The target is a head-tail adaptor protein from the Terrabacteria group.

Target sequence: MLLDSGIATIWRGRNTASAGSMPLLVFDVKYFQSYYGDKTVGITRYWTAAAYDDRADLLIEVQRNAGISTADRCQLVPYFDSAAAGYYKILQVQHLLDSDGQPMTDLTLERIDSIDSP

Starting minibinder: SKEELEKIKDILQPMHFYFVQAYRAAEEEAEKNPSEEIEELIEILEEIVEILQQMVLFIFNQL

This is the structural model for those sequences.
């Protein structure tokens, strides 16, 4: 599958709390960067919003990376769909092969207002 | 050096965007006016985009 929708950056949390304090995660560690493909757009036009998970806003595909987890955050810089720009929680990580047998990682994303949103 | 790799990445990313635009335009034209010529163009554009993806992903792995 072509990764033709823009650039995805996976940010990892770093605990910045003082010793003995509650954890305070700041997502400022760039773990991974890849072009992405928007798989939500690849679904037929007969799909409606009711066909998706209520929390999920996008489904994207990136180059395979087994280290990505739901504890990470995703930032999108789209080529065309400017409404997709911003920060996302990663709800689900699925490691798949595409139709050409290429290893890929699919990410189910929920939009958030900032990268550090709970 | 990582500085040089960043500069190369900055050159290649606009090229990826340019060819993605051409690929999508060719797909739209093929939906309206199917032909062997437009399908051949789509295949060529797909190959160019895949090559650019591989080059930039290689650079990501070095940074």
């Amino acid at each position: 599958m072509l990764l033709d929708s823009g650039i995805a950056t996976i940010w990892r949390g770093r605990n910045t709390a003082s010793a003995g304090s509650m954890p305070l995660l700041v997502f400022d560690v760039k773990y991974f960067q890849s072009y992405y493909g928007d798989k939500t757009v690849g679904i037929t036009r007969y799909w409606t919003a009711a066909a998706y998970d209520d929390r999920a806003d996008l489904l994207i595909e990136v180059q395979r990376n087994a280290g990505i987890s739901t504890a990470d955050r995703c930032q999108l810089v789209p080529y065309f769909d400017s409404a997709a720009a911003g920060y996302y929680k990663i709800l689900q990580v699925q490691h798949l092969l595409d139709s050409d047998g290429q290893p890929m990682t699919d990410l189910t994303l929920e939009r958030i207002d900032s990268i550090d949103s709970p | 050096s990582k500085e040089e790799l960043e500069k190369i990445k900055d050159i290649l990313q606009p090229m990826h965007f340019y060819f993605v635009q051409a690929y999508r335009a060719a797909e739209e034209e093929a939906e309206k006016n199917p032909s062997e010529e437009i399908e051949e163009l789509i295949e060529i554009l797909e190959e160019i985009v895949e090559i650019l993806q591989q080059m930039v992903l290689f650079i990501f792995n070095q940074l």

All structures and binding changes described here are computed predictions, not laboratory measurements.

## Candidate 1: E46S

Substituting E46S in the binder's second helix leaves predicted binding unchanged. The glutamate rests against target L2, and the smaller, uncharged serine still reaches it. Binder H16 picks up a hydrogen bond to the backbone of target L3, with no evident benefit. The starting design remains the best so far.

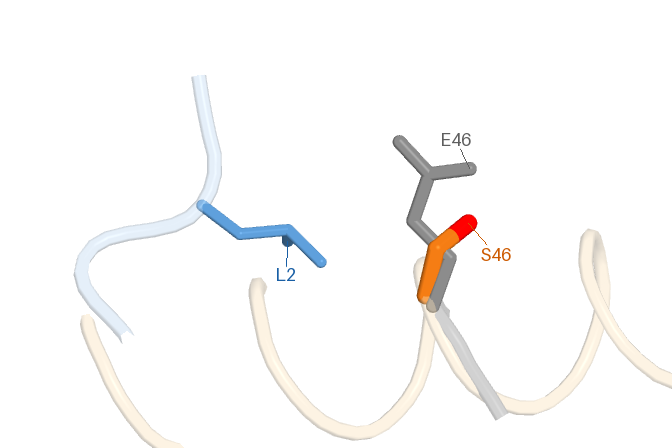
E46S beside target L2, with the old side chain in gray, the new one in orange and target residues in blue. These views use one predicted model apiece and draw its polar contacts as dashes; the text counts only contacts that most of the models share.

## Candidate 2: F60W

F60W, near the end of helix 2, gives a large predicted gain. The phenylalanine lies against target Q33 and S34. Tryptophan keeps those contacts, extends to I7 and Y35, and hydrogen-bonds to Q33. Its larger ring system probably covers this stretch of strand more fully, while offering an NH donor that phenylalanine lacks.

New hydrogen bonds also appear elsewhere: the backbone of binder Q13 bonds to target Y35, and binder H16 and E50 bond to the backbones of target L3 and M1, respectively. F60W is carried forward as the best design so far.

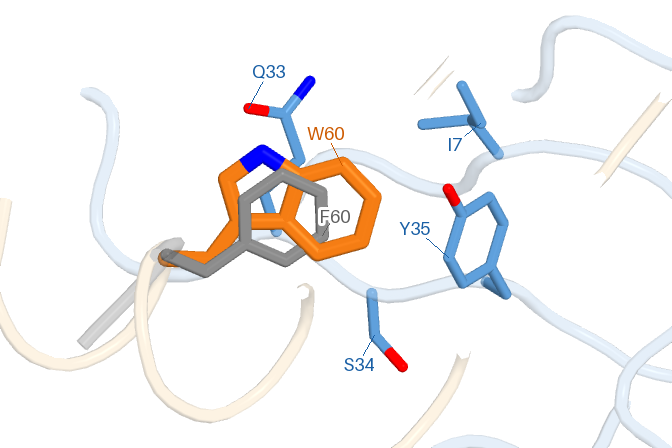
F60W with target I7, Q33, S34 and Y35.

## Candidate 3: E46K

E46K is predicted to be neutral. Lysine touches target L2 just as glutamate does, despite the opposite charge. Together with the serine result, this suggests that neither charge nor length matters much here. E46 stays.

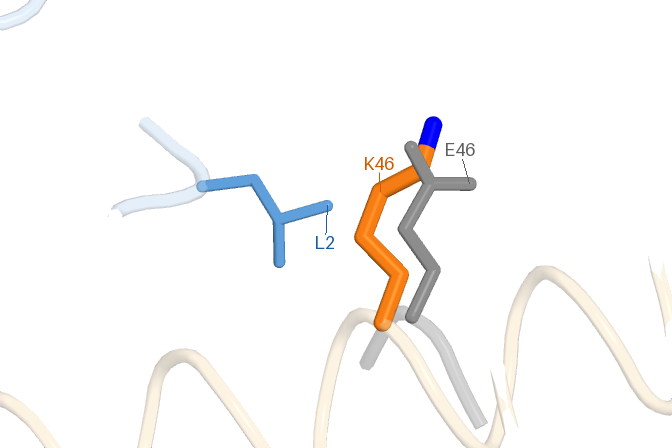
E46K next to target L2.

## Candidate 4: W60M

With W60M, predicted binding is reduced. Methionine retains contact with target Q33 but gives up the hydrogen bond to it, along with the packing against I7, S34 and Y35. Binder Q13 also loses its hold on target I7 and Y35, and binder H16 its bond to target L3. A slim, flexible chain seems a poor replacement for a broad ring, even though it is hydrophobic, and W60 is retained.

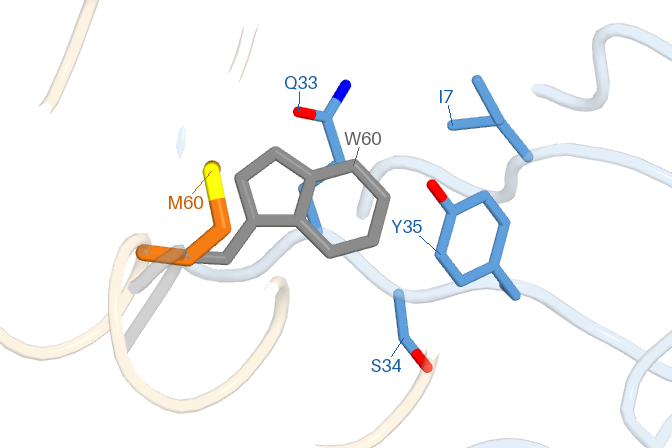
W60M among target I7, Q33, S34 and Y35.

## Candidate 5: Q13R

Q13R, in helix 1, comes out behind in the prediction. The glutamine touches target I7 and hydrogen-bonds through its own backbone to target Y35. Arginine lies against both residues, but that bond is gone, as are the bonds from binder H16 and E50 to the target's N-terminal backbone. Since arginine has the same backbone atoms, its longer, charged side chain may be shifting how the helix sits. The substitution is dropped.

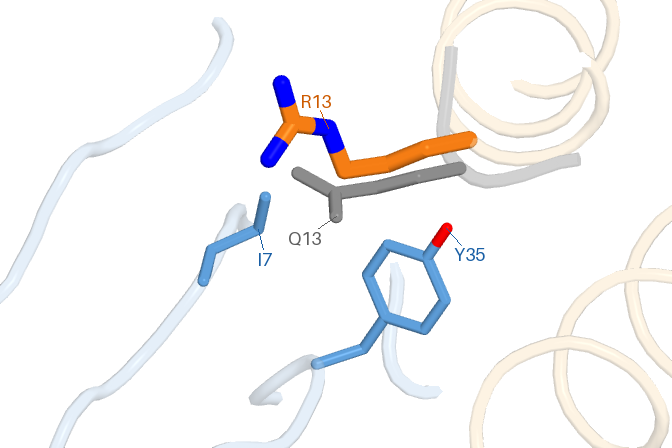
Q13R with target I7 and Y35.

## Candidate 6: W60R

W60R produces a large predicted loss. The binder can no longer be placed reliably on the target, so there are no new contacts to interpret. Arginine is long and can donate hydrogen bonds, but it probably cannot replace the wide, mostly nonpolar face that tryptophan presents to target I7, Q33, S34 and Y35. The design keeps W60.

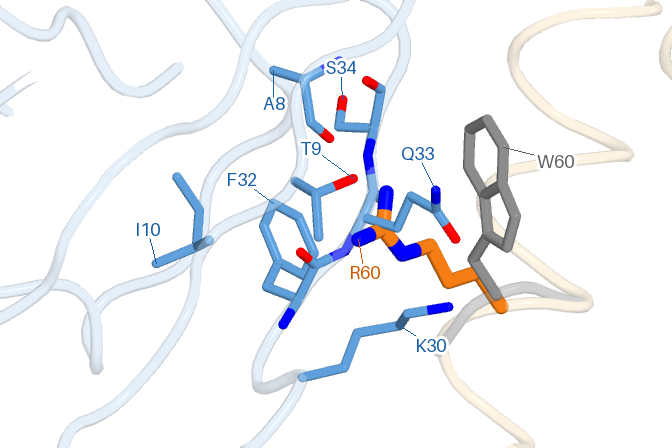
W60R laid onto the earlier design's pose, with target A8, T9, I10, K30, F32, Q33 and S34.

## Candidate 7: Q21M

Predicted binding is unchanged by Q21M in helix 1. Both glutamine and methionine lean on F80, in a target loop, and binder Q13 adds a contact with target Y35. A more hydrophobic neighbor might be expected to suit a phenylalanine, but no advantage shows, so Q21 stays.

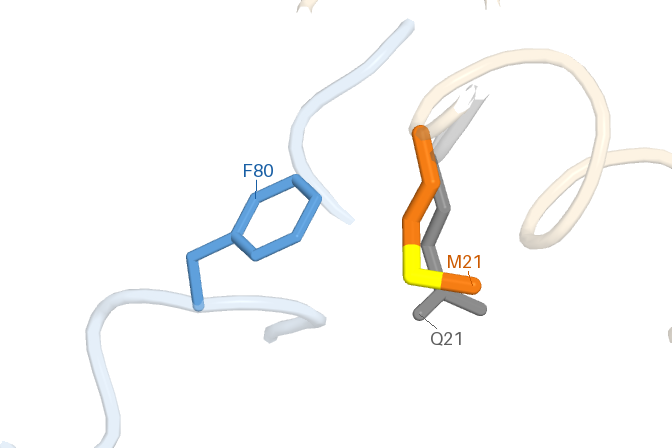
Q21M beside target F80.

## Candidate 8: Q53M

Q53M, in helix 2, makes predicted binding weaker. The glutamine hydrogen-bonds to the backbone of target M1 and L3 while nestling against L2, L3 and Y35. Methionine is similar in size and still touches L3 and Y35, but it has no amide to make those bonds. The hydrogen bonds that binder Q13, H16 and E50 gained with F60W disappear too.

Exposed backbone needs polar partners even when the surrounding side chains are greasy, which likely explains the preference for glutamine. Q53 is kept.

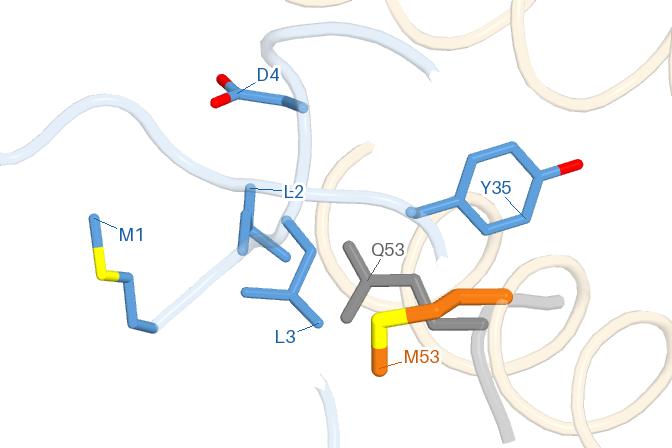
Q53M with target M1, L2, L3, D4 and Y35.

## Candidate 9: Q21I

Q21I brings neither a predicted gain nor a loss. Isoleucine takes over the glutamine's contact with target F80 and finds no new partner. A branched hydrophobic side chain apparently offers no more than the unbranched methionine, and the best design so far stands.

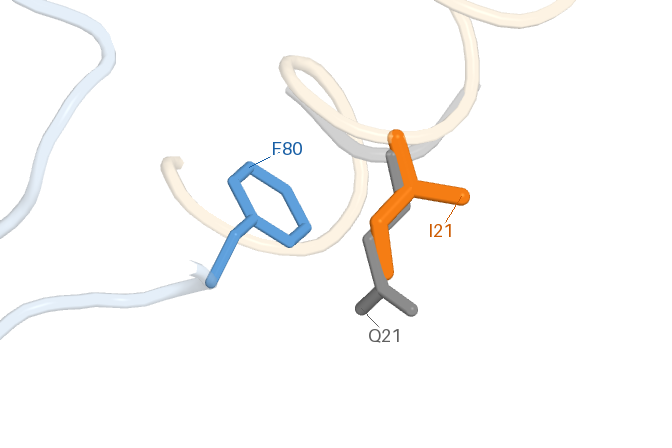
Q21I next to target F80.

## Candidate 10: N61D

N61D, at the end of helix 2, is neutral in the prediction. The asparagine only grazes target F32, and aspartate has no consistent contact with the target, so there is little to lose locally. The bonds from binder H16 and E50 to the target backbone also vanish, which suggests that they are dispensable. N61 stays.

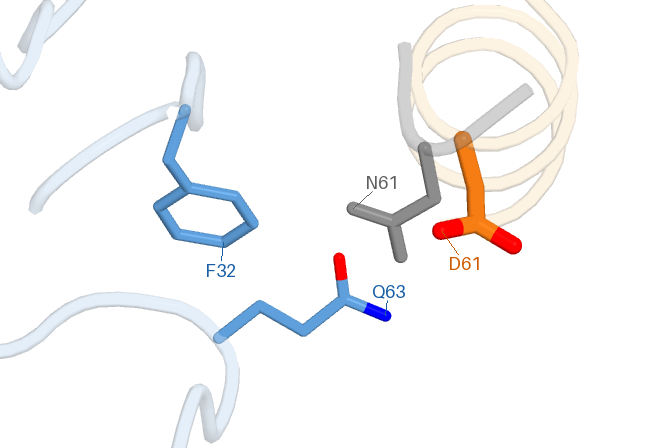
N61D near target F32 and Q63.

## Candidate 11: V56I

V56I is predicted to be deleterious. Valine and isoleucine both sit against target Y35 from helix 2, but with isoleucine the hydrogen bond between that tyrosine and the backbone of binder Q13 is lost. The space may already be snug, so that even one more carbon disturbs the fit around the ring. The design retains V56.

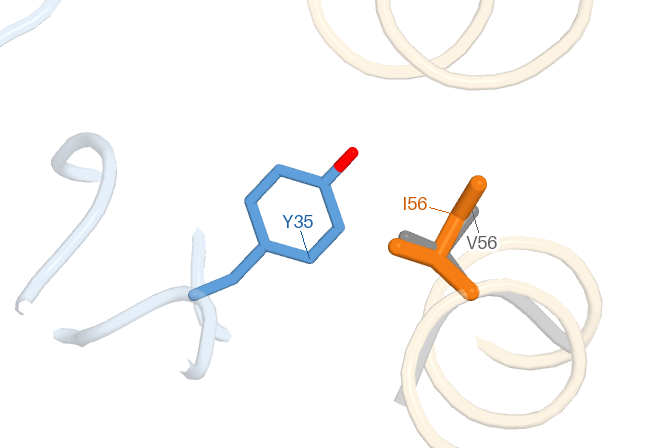
V56I against target Y35.

## Candidate 12: Q53F

Predicted binding is greatly reduced by Q53F. No trustworthy bound arrangement emerges, so the cause has to be inferred from what glutamine does. Like methionine, phenylalanine cannot hydrogen-bond to the backbone of target M1 and L3. Its rigid ring may also be too bulky for the space beside target L2, L3 and Y35, which would account for the larger loss. The substitution is discarded.

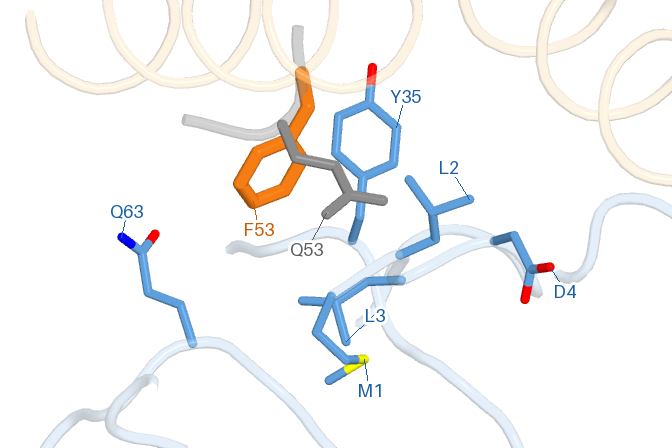
Q53F with target M1, L2, L3, D4, Y35 and Q63.

## Candidate 13: Q21W

Q21W comes out level in the prediction. Even tryptophan contacts only target F80, as glutamine does. Binder Q13 and L57 gain contact with target Y35, while binder H16 and E50 lose their bonds to the target backbone. With such different side chains faring alike, position 21 looks like a tolerant edge of the interface, and it remains glutamine.

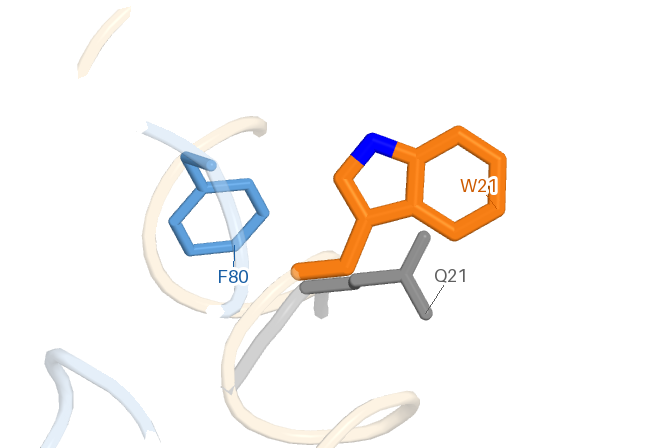
Q21W beside target F80.

## Candidate 14: R24F

R24F, in helix 1, leads to a predicted loss. Arginine forms a salt bridge with target D4 and also lies against F80. Phenylalanine touches both, but puts a nonpolar ring beside the carboxylate in place of a positive charge. Binder Q13 gains contact with target Y35, and the H16 and E50 bonds to the target backbone drop out. Those changes also accompany the neutral Q21W, so the missing salt bridge is the likelier cause. R24 is kept.

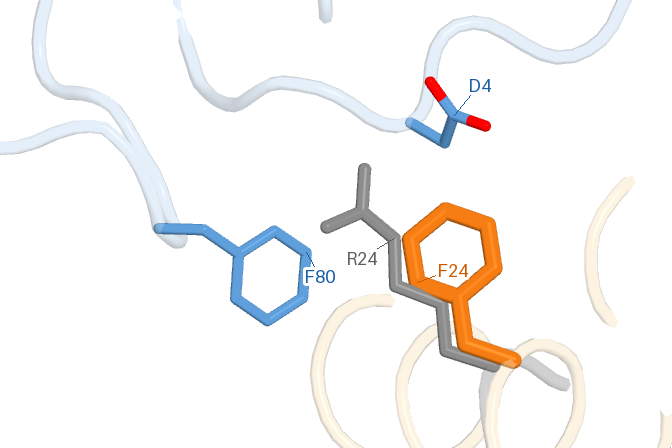
R24F with target D4 and F80.

## Candidate 15: L57I

With L57I in helix 2, predicted binding is improved. In the best design so far, leucine touches only target Q63, whereas isoleucine also reaches F32, S34 and Y35. Binder N61 now settles against target F32 and hydrogen-bonds to the backbone of Q33. In exchange, binder W60 loses its hydrogen bond to Q33, and binder Q13 its contact with target I7.

The two side chains are isomers, so the gain probably comes from shape: branching closer to the backbone seems to fit this strand better. It also suggests that W60's packing matters more than its hydrogen bond. L57I is carried forward.

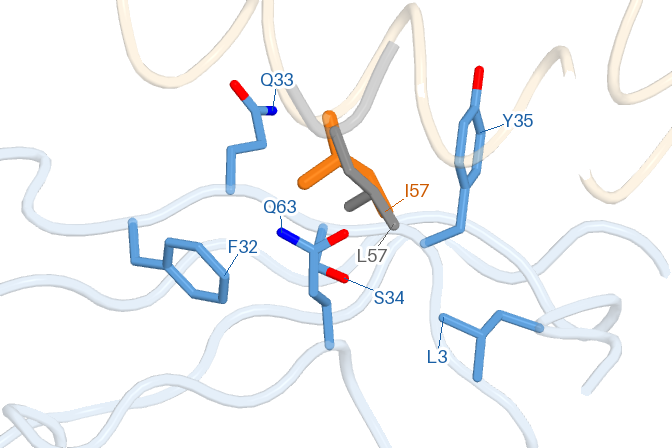
L57I with target L3, F32, Q33, S34, Y35 and Q63.

## Candidate 16: Q13E

Q13E makes no appreciable difference to predicted binding. The glutamine's backbone hydrogen bond to target Y35 gives way to a glancing contact from glutamate. That bond is apparently not essential in this design, so its loss alone may not explain the Q13R and V56I results. Q13 stays.

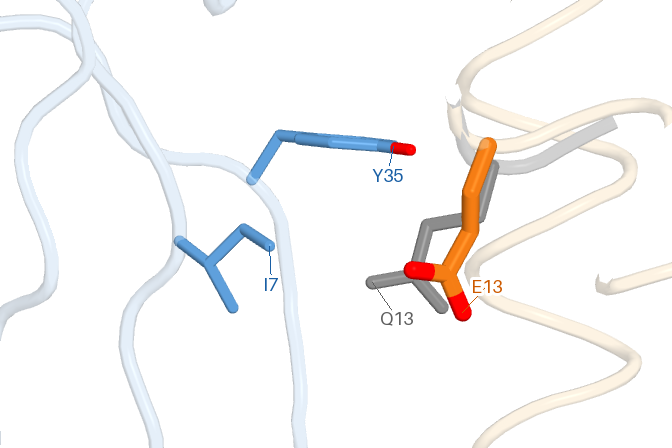
Q13E near target I7 and Y35.

## The final design

The best design overall carries F60W and L57I. Its predicted binding is much stronger than that of the starting design, and its interface is modelled with confidence.

Final sequence: SKEELEKIKDILQPMHFYFVQAYRAAEEEAEKNPSEEIEELIEILEEIVEILQQMVIFIWNQL

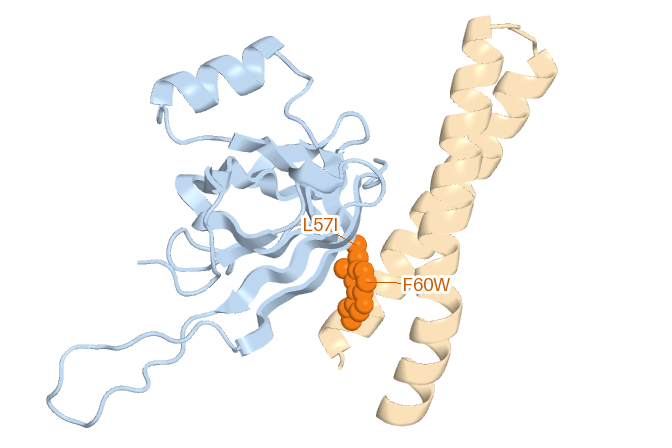
The final complex, with the target in pale blue, the binder in pale orange and the side chains that differ from the start as orange spheres.

## What this target wants

The predictions favor close packing along the target strand from F32 to Y35, with a broad aromatic tryptophan at binder position 60, isoleucine at 57 and a compact valine at 56. They also favor polar partners for the target's N-terminal loop: glutamine at binder position 53 for the backbone of M1 and L3, and arginine at 24 for D4.

Binder H16, F17 and V20 cover the target's Y79 and F80 loop, and binder Y23 and V49 rest on target L2, though none of these is tested by substitution. Binder positions 21 and 46 accept every replacement tried, and 13 and 61 each tolerate an acidic residue.

On the binder, the predictions argue against methionine or arginine at 60, hydrophobic replacements at 53, removing the positive charge at 24, extra bulk at 56 and arginine at 13.